# Editing a nanobody against an antibiotic biosynthesis monooxygenase

The target was a protein from Burkholderiales annotated as an antibiotic biosynthesis monooxygenase, and the sequence used may cover just one domain. Its site combined helices with neighboring strands, mixing hydrophobic side chains with polar and charged ones.

Target sequence: MPNASASDPAAPVFRVDKFVVPAEALPEVIAQIKRVHTILEKVPGCLRRRVLSQTGGAGEFNVINYIEWASADAIAAAVQLVQQQFEHEGFDPAAFMKQLGVRADMGFYSEV

The binder was a nanobody, which started as: EVQLVESGGGLVQAGGSLRLSCVASGIDLERNLLAWYRQPPGNERDWVATILLNSPTYADSVKGRFTVSRDNAKNTLYLQMNSLEPEDTATYYCWDDNNGIWGQGTLVTVSS

A model of the two together, with the target as the first chain:
Amino acid sequence: MPNASASDPAAPVFRVDKFVVPAEALPEVIAQIKRVHTILEKVPGCLRRRVLSQTGGAGEFNVINYIEWASADAIAAAVQLVQQQFEHEGFDPAAFMKQLGVRADMGFYSEV
Amino acid sequence: EVQLVESGGGLVQAGGSLRLSCVASGIDLERNLLAWYRQPPGNERDWVATILLNSPTYADSVKGRFTVSRDNAKNTLYLQMNSLEPEDTATYYCWDDNNGIWGQGTLVTVSS
């Protein structure tokens, strides 16, 4: 095993959220992800942001939210800011996904 | 059915300690980004601590006094609160960022 101590708080962390989005909901879901990315542009340690659409393959996930973070500490700061903005806007992400029929598989990864 | 249930709140004298628990059902907490927030009376909800795997992060106001941890066998998130101050009085909530859900909250009252 190449690294038994993969939980280094100073190591880069990759957030990869995979979605199954009904065709009619695609524009609204992508727009919402991009609105969150605008918030994240201001967060120190948010190194890279991508919204990806499936162009091939047999996988079920047709939209990916990809975010590269400098450290786990940077993620904590970002979650606080995004949650604060959602509360001010009255936005409920779980209700949003349920109403649009979106399924999500959200995860965090480290480079090996 | 996915639920988070907090417990362990109560009345405690300044300088005392409490341990809060957040038990999850319907989801596995091990790999999720989890957080504690608190809402002081008459105020907005404030971030307290976040944990991703073994990587905790704390608000400045609680560093050195509070410790967040997770027991994967019991599917439970903990908040150990030491050296409590009256300013720590609040309803404490756990948050699972991966699922976008809150617990119901547990009230902590710190008397002088």

All structures here were computed, and every statement about binding rests on calculation rather than experiment. Residues are numbered sequentially along each chain, without an antibody numbering scheme.

In the starting model, the nanobody used all three binding loops (CDR1, CDR2 and CDR3), while its framework residues Y37, W47 and W102 lay against the target helix carrying Q80 and Q83. A script chose the edits and applied each to the baseline, meaning the best design up to that point.

Trial 1. S55M lengthened a CDR2 serine that only grazed the target's P9 and A72. The design ranked about level with the start, which remained the baseline. Methionine brushed the same residues and target D73, while binder D97 lost its packing on target V79. The longer side chain apparently found nowhere to settle.

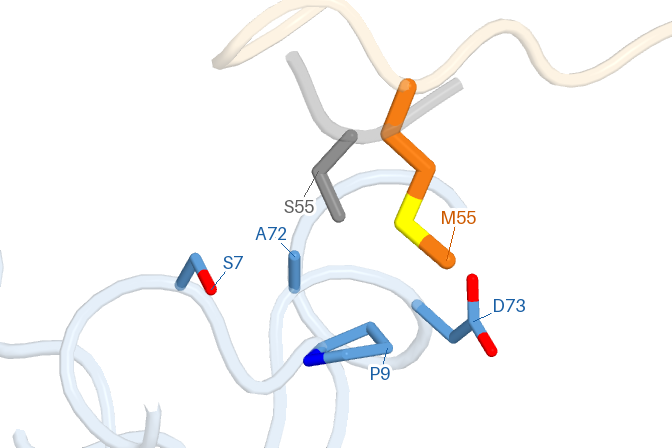
S55M, with the old side chain in gray, the new one in orange, and target residues S7, P9, A72 and D73 in blue. In every panel, a dashed line is a polar contact in that particular model; some don't hold up in repeat predictions, and the text doesn't count them.

Trial 2. G100L added a side chain in CDR3, where glycine had made only faint contact with target A94. This design ranked far higher and became the baseline. Leucine packed against the target's P93, A94 and M106, spanning a helix and a strand. The gain probably came from covering a hydrophobic patch that glycine had no way to fill.

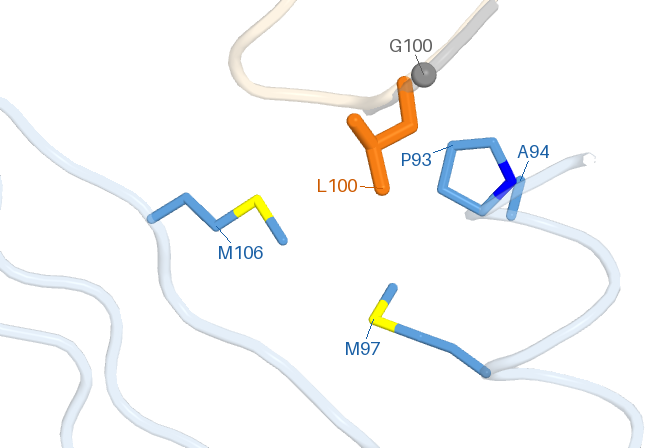
G100L beside target residues P93, A94, M97 and M106.

Trial 3. L100A trimmed that leucine, which rested on target P93, A94 and M106, back to a methyl group. The variant underperformed in silico, so leucine stayed. Alanine still met P93 and A94 but fell short of M106, suggesting that reaching across to the strand was part of leucine's value.

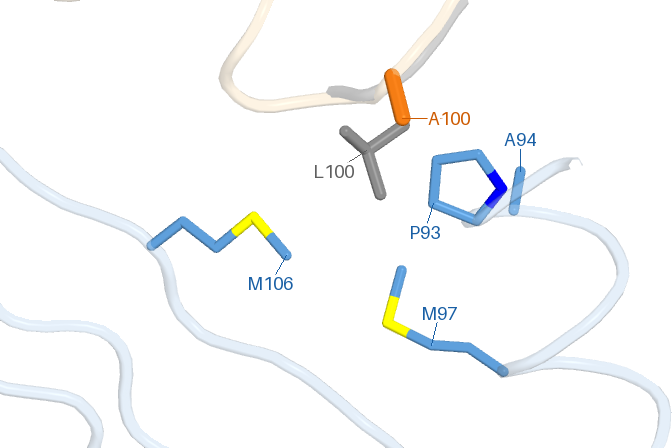
L100A with the target's P93, A94, M97 and M106.

Trial 4. D97F put an aromatic ring in place of a CDR3 aspartate that formed a salt bridge with target R15 and leaned on V79. The calculation disfavored it, and it was dropped. Phenylalanine kept the V79 contact but gave up R15, while binder L52 picked up target A72. The ring likely could not compensate for depriving the arginine of a polar partner.

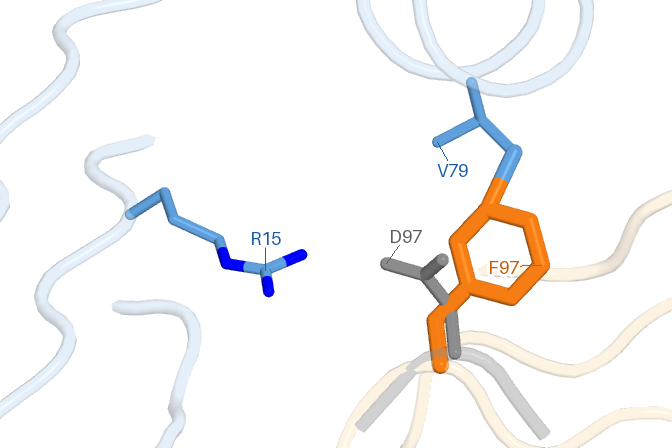
D97F near target residues R15 and V79.

Trial 5. S55G removed the side chain of the CDR2 serine, which in this baseline skimmed target P9, A72 and D73. By the model, the result was far less likely to bind, and serine was retained. Glycine had no steady target contact, and the pose shifted. Binder L33, Y37 and T50 lost their packing on target V79, Q83 and A76, respectively. Binder W47 and L52 gained contacts with target A76 and V13, and binder W102 formed a hydrogen bond to Q83. Since methionine had been tolerated, glycine's extra backbone freedom may have unsettled the loop.

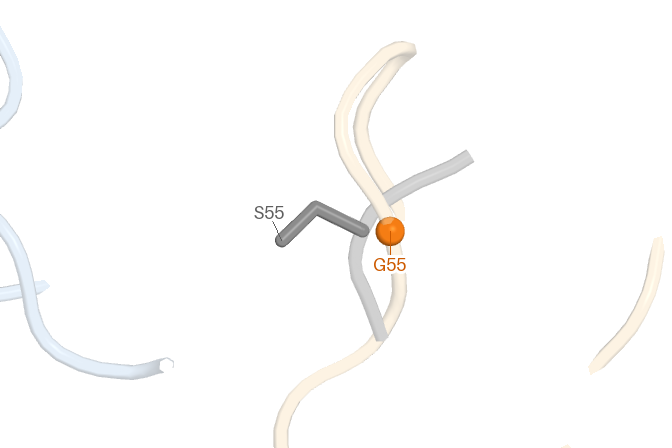
S55G, with the old binder laid onto the new pose and no target residue close enough to be drawn.

Trial 6. N54M replaced a CDR2 asparagine that lay against A6, near the target's N-terminus. Predicted binding was essentially unchanged, and the baseline stood. Methionine made no lasting contact with the target, which suggests that the A6 contact had contributed little.

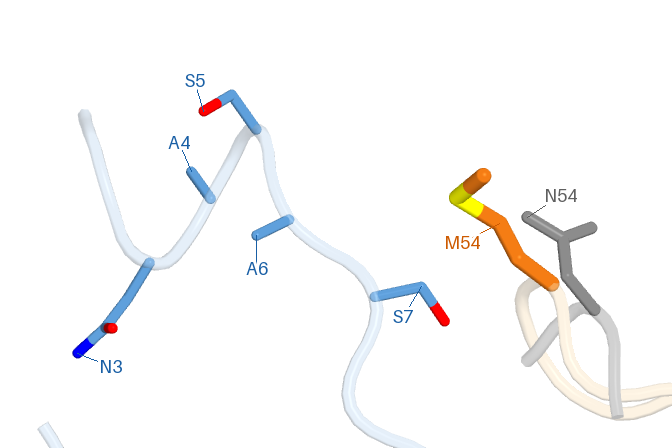
N54M alongside target residues N3, A4, S5, A6 and S7.

Trial 7. L53V shortened the neighboring CDR2 leucine, which just brushed target S7. The calculation had no real preference, so the edit was not kept. Valine had no consistent partner on the target, and the light touch on S7 appeared dispensable.

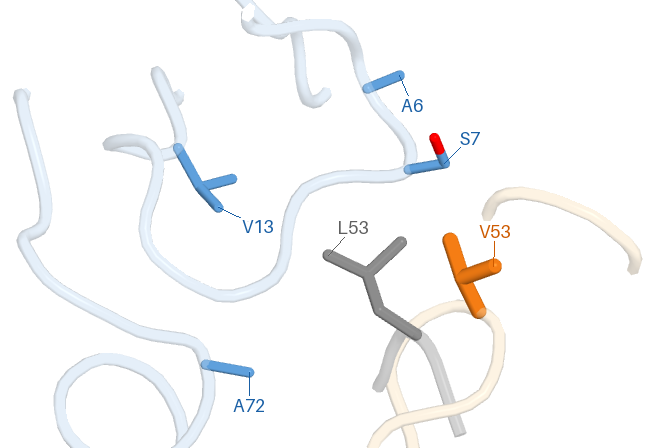
L53V with target residues A6, S7, V13 and A72.

Trial 8. L100I swapped the CDR3 leucine on target P93, A94 and M106 for its isomer. The edit was expected to reduce affinity and was set aside. Isoleucine touched the same residues, so the contacts alone do not explain the result. Its branch sits closer to the backbone, which may have suited the loop or the patch less well.

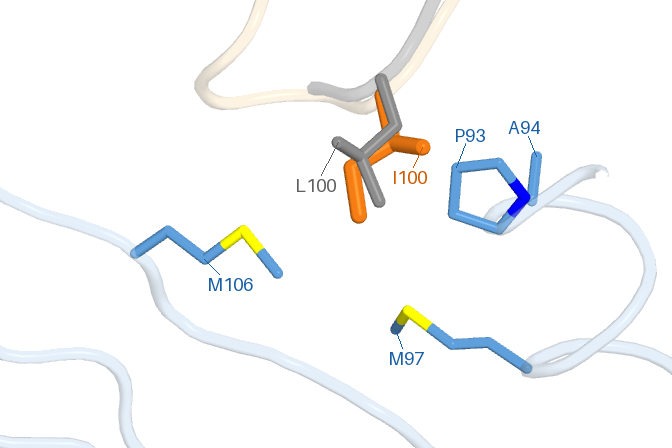
L100I next to the target's P93, A94, M97 and M106.

Trial 9. L33A cut back a CDR1 leucine nestled against target I75, V79 and F108. The design ranked far lower, and the baseline held. Alanine kept only F108, losing both helix residues. The likely cost was a gap in a hydrophobic part of the interface, where leucine had reached helix and strand together.

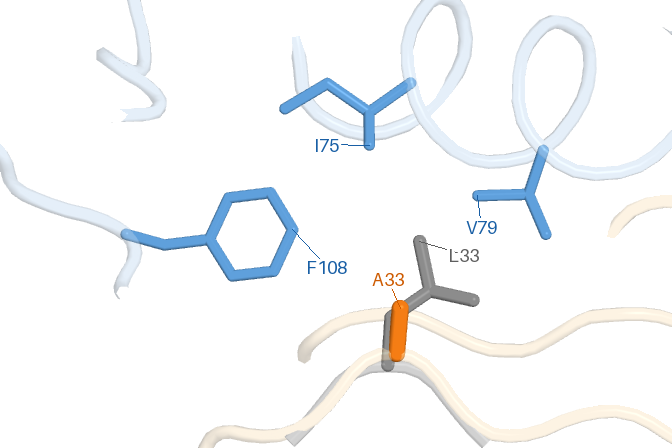
L33A with target residues I75, V79 and F108.

Trial 10. L52D introduced a negative charge in CDR2, where leucine packed against target F108. It underperformed by a wide margin in silico and was discarded. The model could not place this binder reliably, so its contacts could not be read. A plausible explanation is that aspartate, which is costly to pull out of water, was poorly suited to the nonpolar surface around F108.

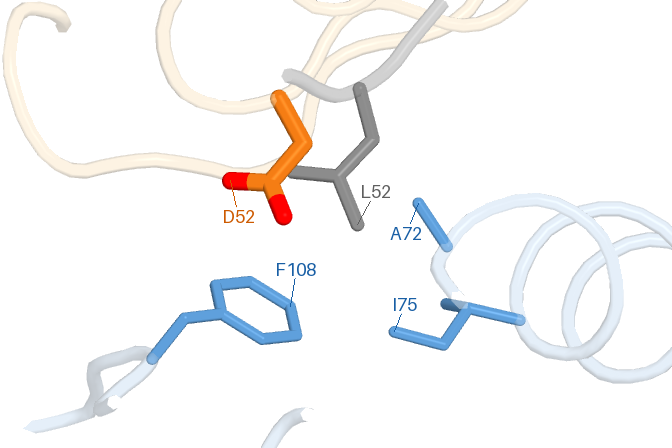
L52D and the target's A72, I75 and F108.

Trial 11. R31N exchanged a CDR1 arginine, in glancing contact with target F108, for a smaller neutral residue. The ranking hardly moved, and arginine stayed. Asparagine grazed F108 in much the same way, so neither the length nor the charge of arginine seemed important here.

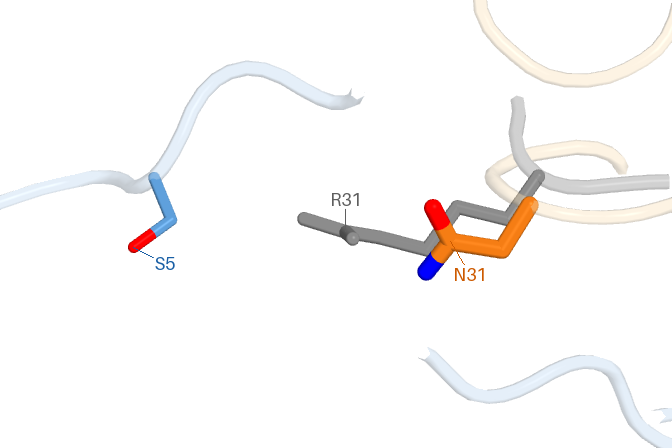
R31N shown with target residue S5.

Trial 12. L33Y placed a larger, aromatic side chain at the CDR1 position touching target I75, V79 and F108. The model judged it less likely to bind, so leucine remained. Tyrosine kept those contacts and added a hydrogen bond to the backbone of target A76. Binder W47 also gained A76, but binder T50 lost it, and binder D97 came off target V79. The ring's bulk may have disturbed its neighbors more than the new bond could repay.

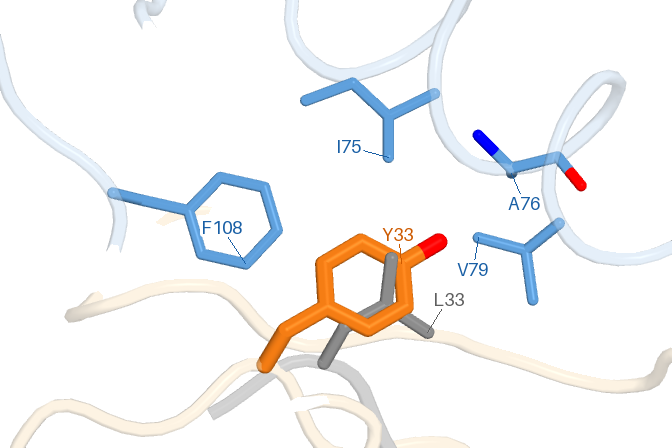
L33Y among target residues I75, A76, V79 and F108.

Trial 13. L53A took most of the side chain from the CDR2 leucine that skimmed target S7. The variant performed on a par with the baseline in silico and was not adopted. Like valine, alanine made no steady target contact, supporting the idea that this side chain did little in that baseline.

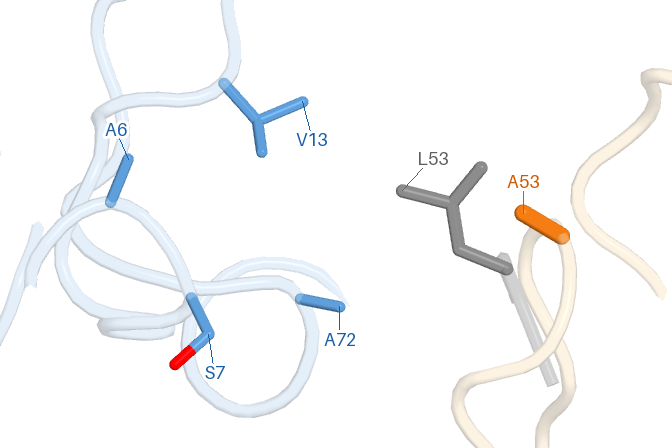
L53A beside the target's A6, S7, V13 and A72.

Trial 14. D97N neutralized the CDR3 aspartate that paired with target R15 and rested on V79, while keeping nearly the same shape. The edit was expected to enhance affinity, and it joined G100L in the baseline. Asparagine formed a hydrogen bond to R15 in place of the salt bridge and stayed on V79. Binder L52 and W95 gained packing on target A72 and V79, respectively, while binder L33 lost target I75. Read alongside D97F, this suggests that the position called for a polar partner for R15, with a neutral amide perhaps easier to bury beside V79 than a charge.

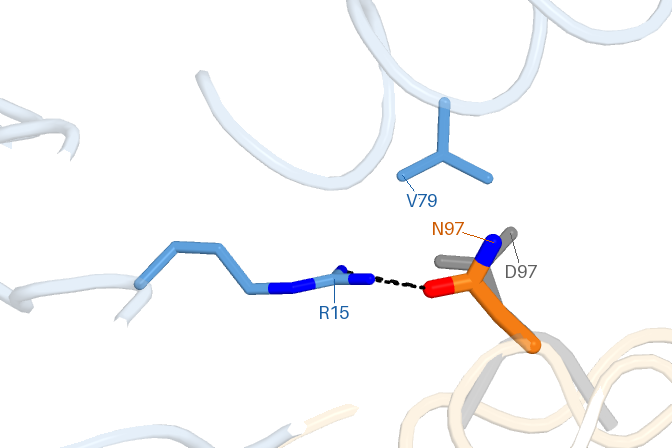
D97N with target residues R15 and V79.

Trial 15. N98G removed a CDR3 side chain from a residue that hydrogen-bonded to the backbone of target M106 and lay against F108. The calculation disfavored the change, and asparagine was kept. Glycine retained only a faint touch on M106. The lost bond and packing probably accounted for the drop, though a looser loop could have contributed.

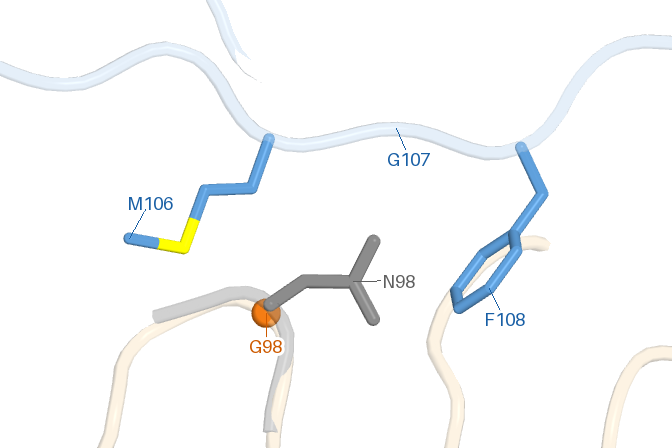
N98G near the target's M106, G107 and F108.

Trial 16. L52I moved the branch point of the CDR2 leucine, which by now sat against target A72, I75 and F108. The design outperformed the baseline in silico and replaced it. Isoleucine had the same partners, leaving the gain unexplained by contacts alone. It may have fitted this hydrophobic surface more snugly. The same swap had been disfavored at binder position 100, so the choice between isomers seems to depend on local shape.

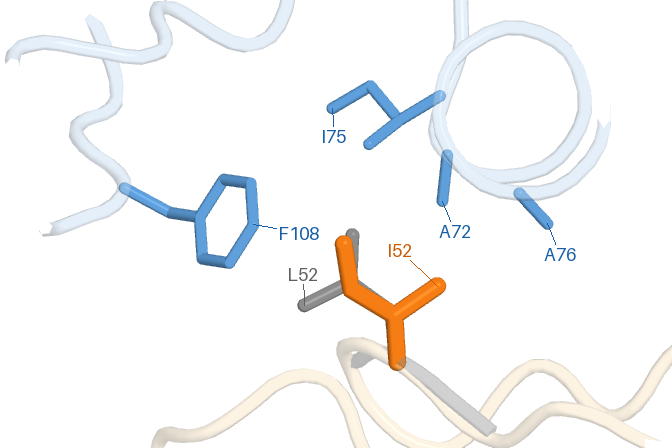
L52I with target residues A72, I75, A76 and F108.

Trial 17. T57N altered a CDR2 threonine that, in this baseline, only lightly met target D73 and A76. The design was about as likely to bind, by the model, and threonine stayed. Asparagine formed a hydrogen bond to D73 and packed against A76. Those additions may have been offset by the cost of giving up hydrogen bonds to water.

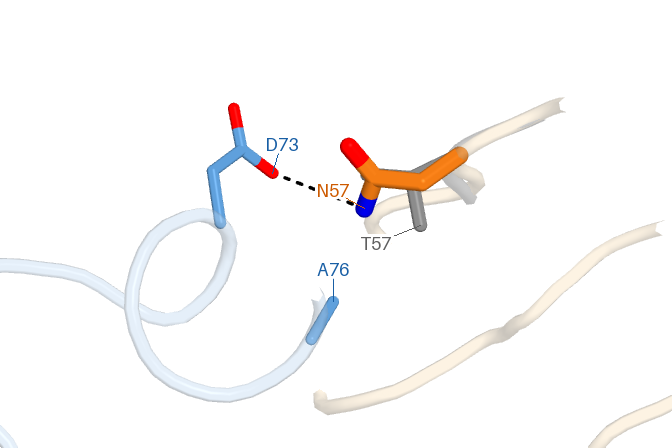
T57N beside target residues D73 and A76.

Trial 18. N98T substituted a shorter, branched polar residue for the CDR3 asparagine that bonded to the target's M106 backbone and rested on F108. The variant ranked lower and was not carried forward. Threonine merely grazed both residues, and the hydrogen bond was gone. Together with N98G, this suggests that asparagine's reach and geometry mattered, and that polarity alone was insufficient.

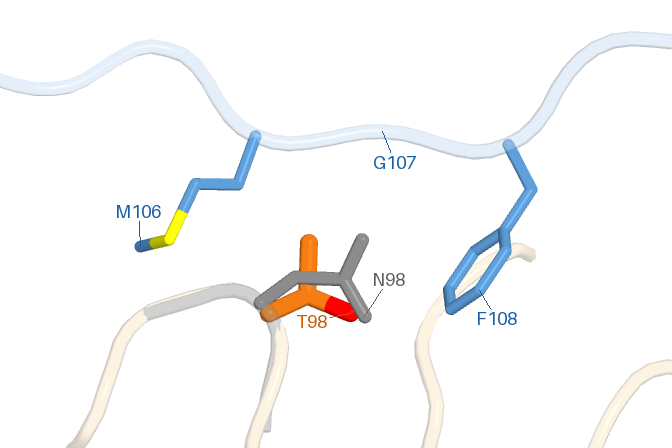
N98T with the target's M106, G107 and F108.

The best design overall came from trial 16. It carried L52I, D97N and G100L, and it ranked far higher than the start, with a confidently predicted interface.

Final sequence: EVQLVESGGGLVQAGGSLRLSCVASGIDLERNLLAWYRQPPGNERDWVATIILNSPTYADSVKGRFTVSRDNAKNTLYLQMNSLEPEDTATYYCWDNNNLIWGQGTLVTVSS

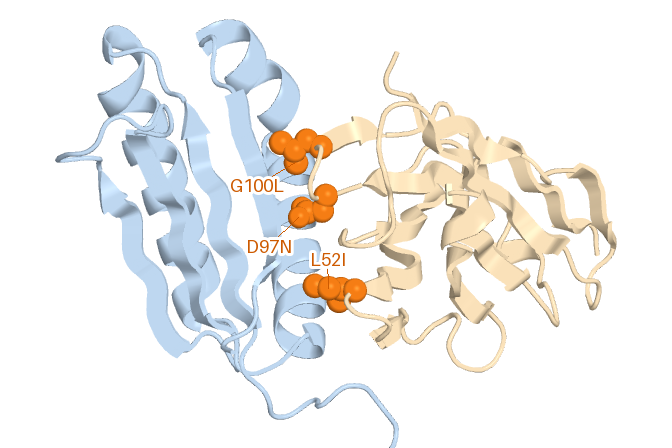
The whole final complex, with the target in pale blue, the binder in pale orange and the side chains that differ from the start as orange spheres.

Against this target, the predictions favored medium-sized aliphatic side chains on two hydrophobic patches. Binder L33 and I52 together covered the target's A72, I75, V79 and F108, while binder L100 covered P93, A94 and M106. They also favored neutral amides in CDR3, with binder N97 hydrogen-bonded to target R15 and binder N98 to the backbone of target M106.

Around these, binder Y37, R45, W47, T50, W95 and W102 lined the target's helical surface from A76 to E87, though no trial tested them. Binder positions 31, 53, 54 and 57 tolerated the edits tried without benefit. In the final model, however, binder L53 packed against target V13 and A72, and binder S55 bonded to target D73, so their earlier tolerance may not carry over.

The calculations argued most strongly against alanine at binder position 33, aspartate at 52, and glycine at 55 or 100. They also disfavored aromatic replacements at 33 and 97, alanine or isoleucine at 100, and edits at 98 that gave up the backbone hydrogen bond. Overall, they favored closely fitted hydrophobic side chains, with polar groups placed where the target offered a partner within reach.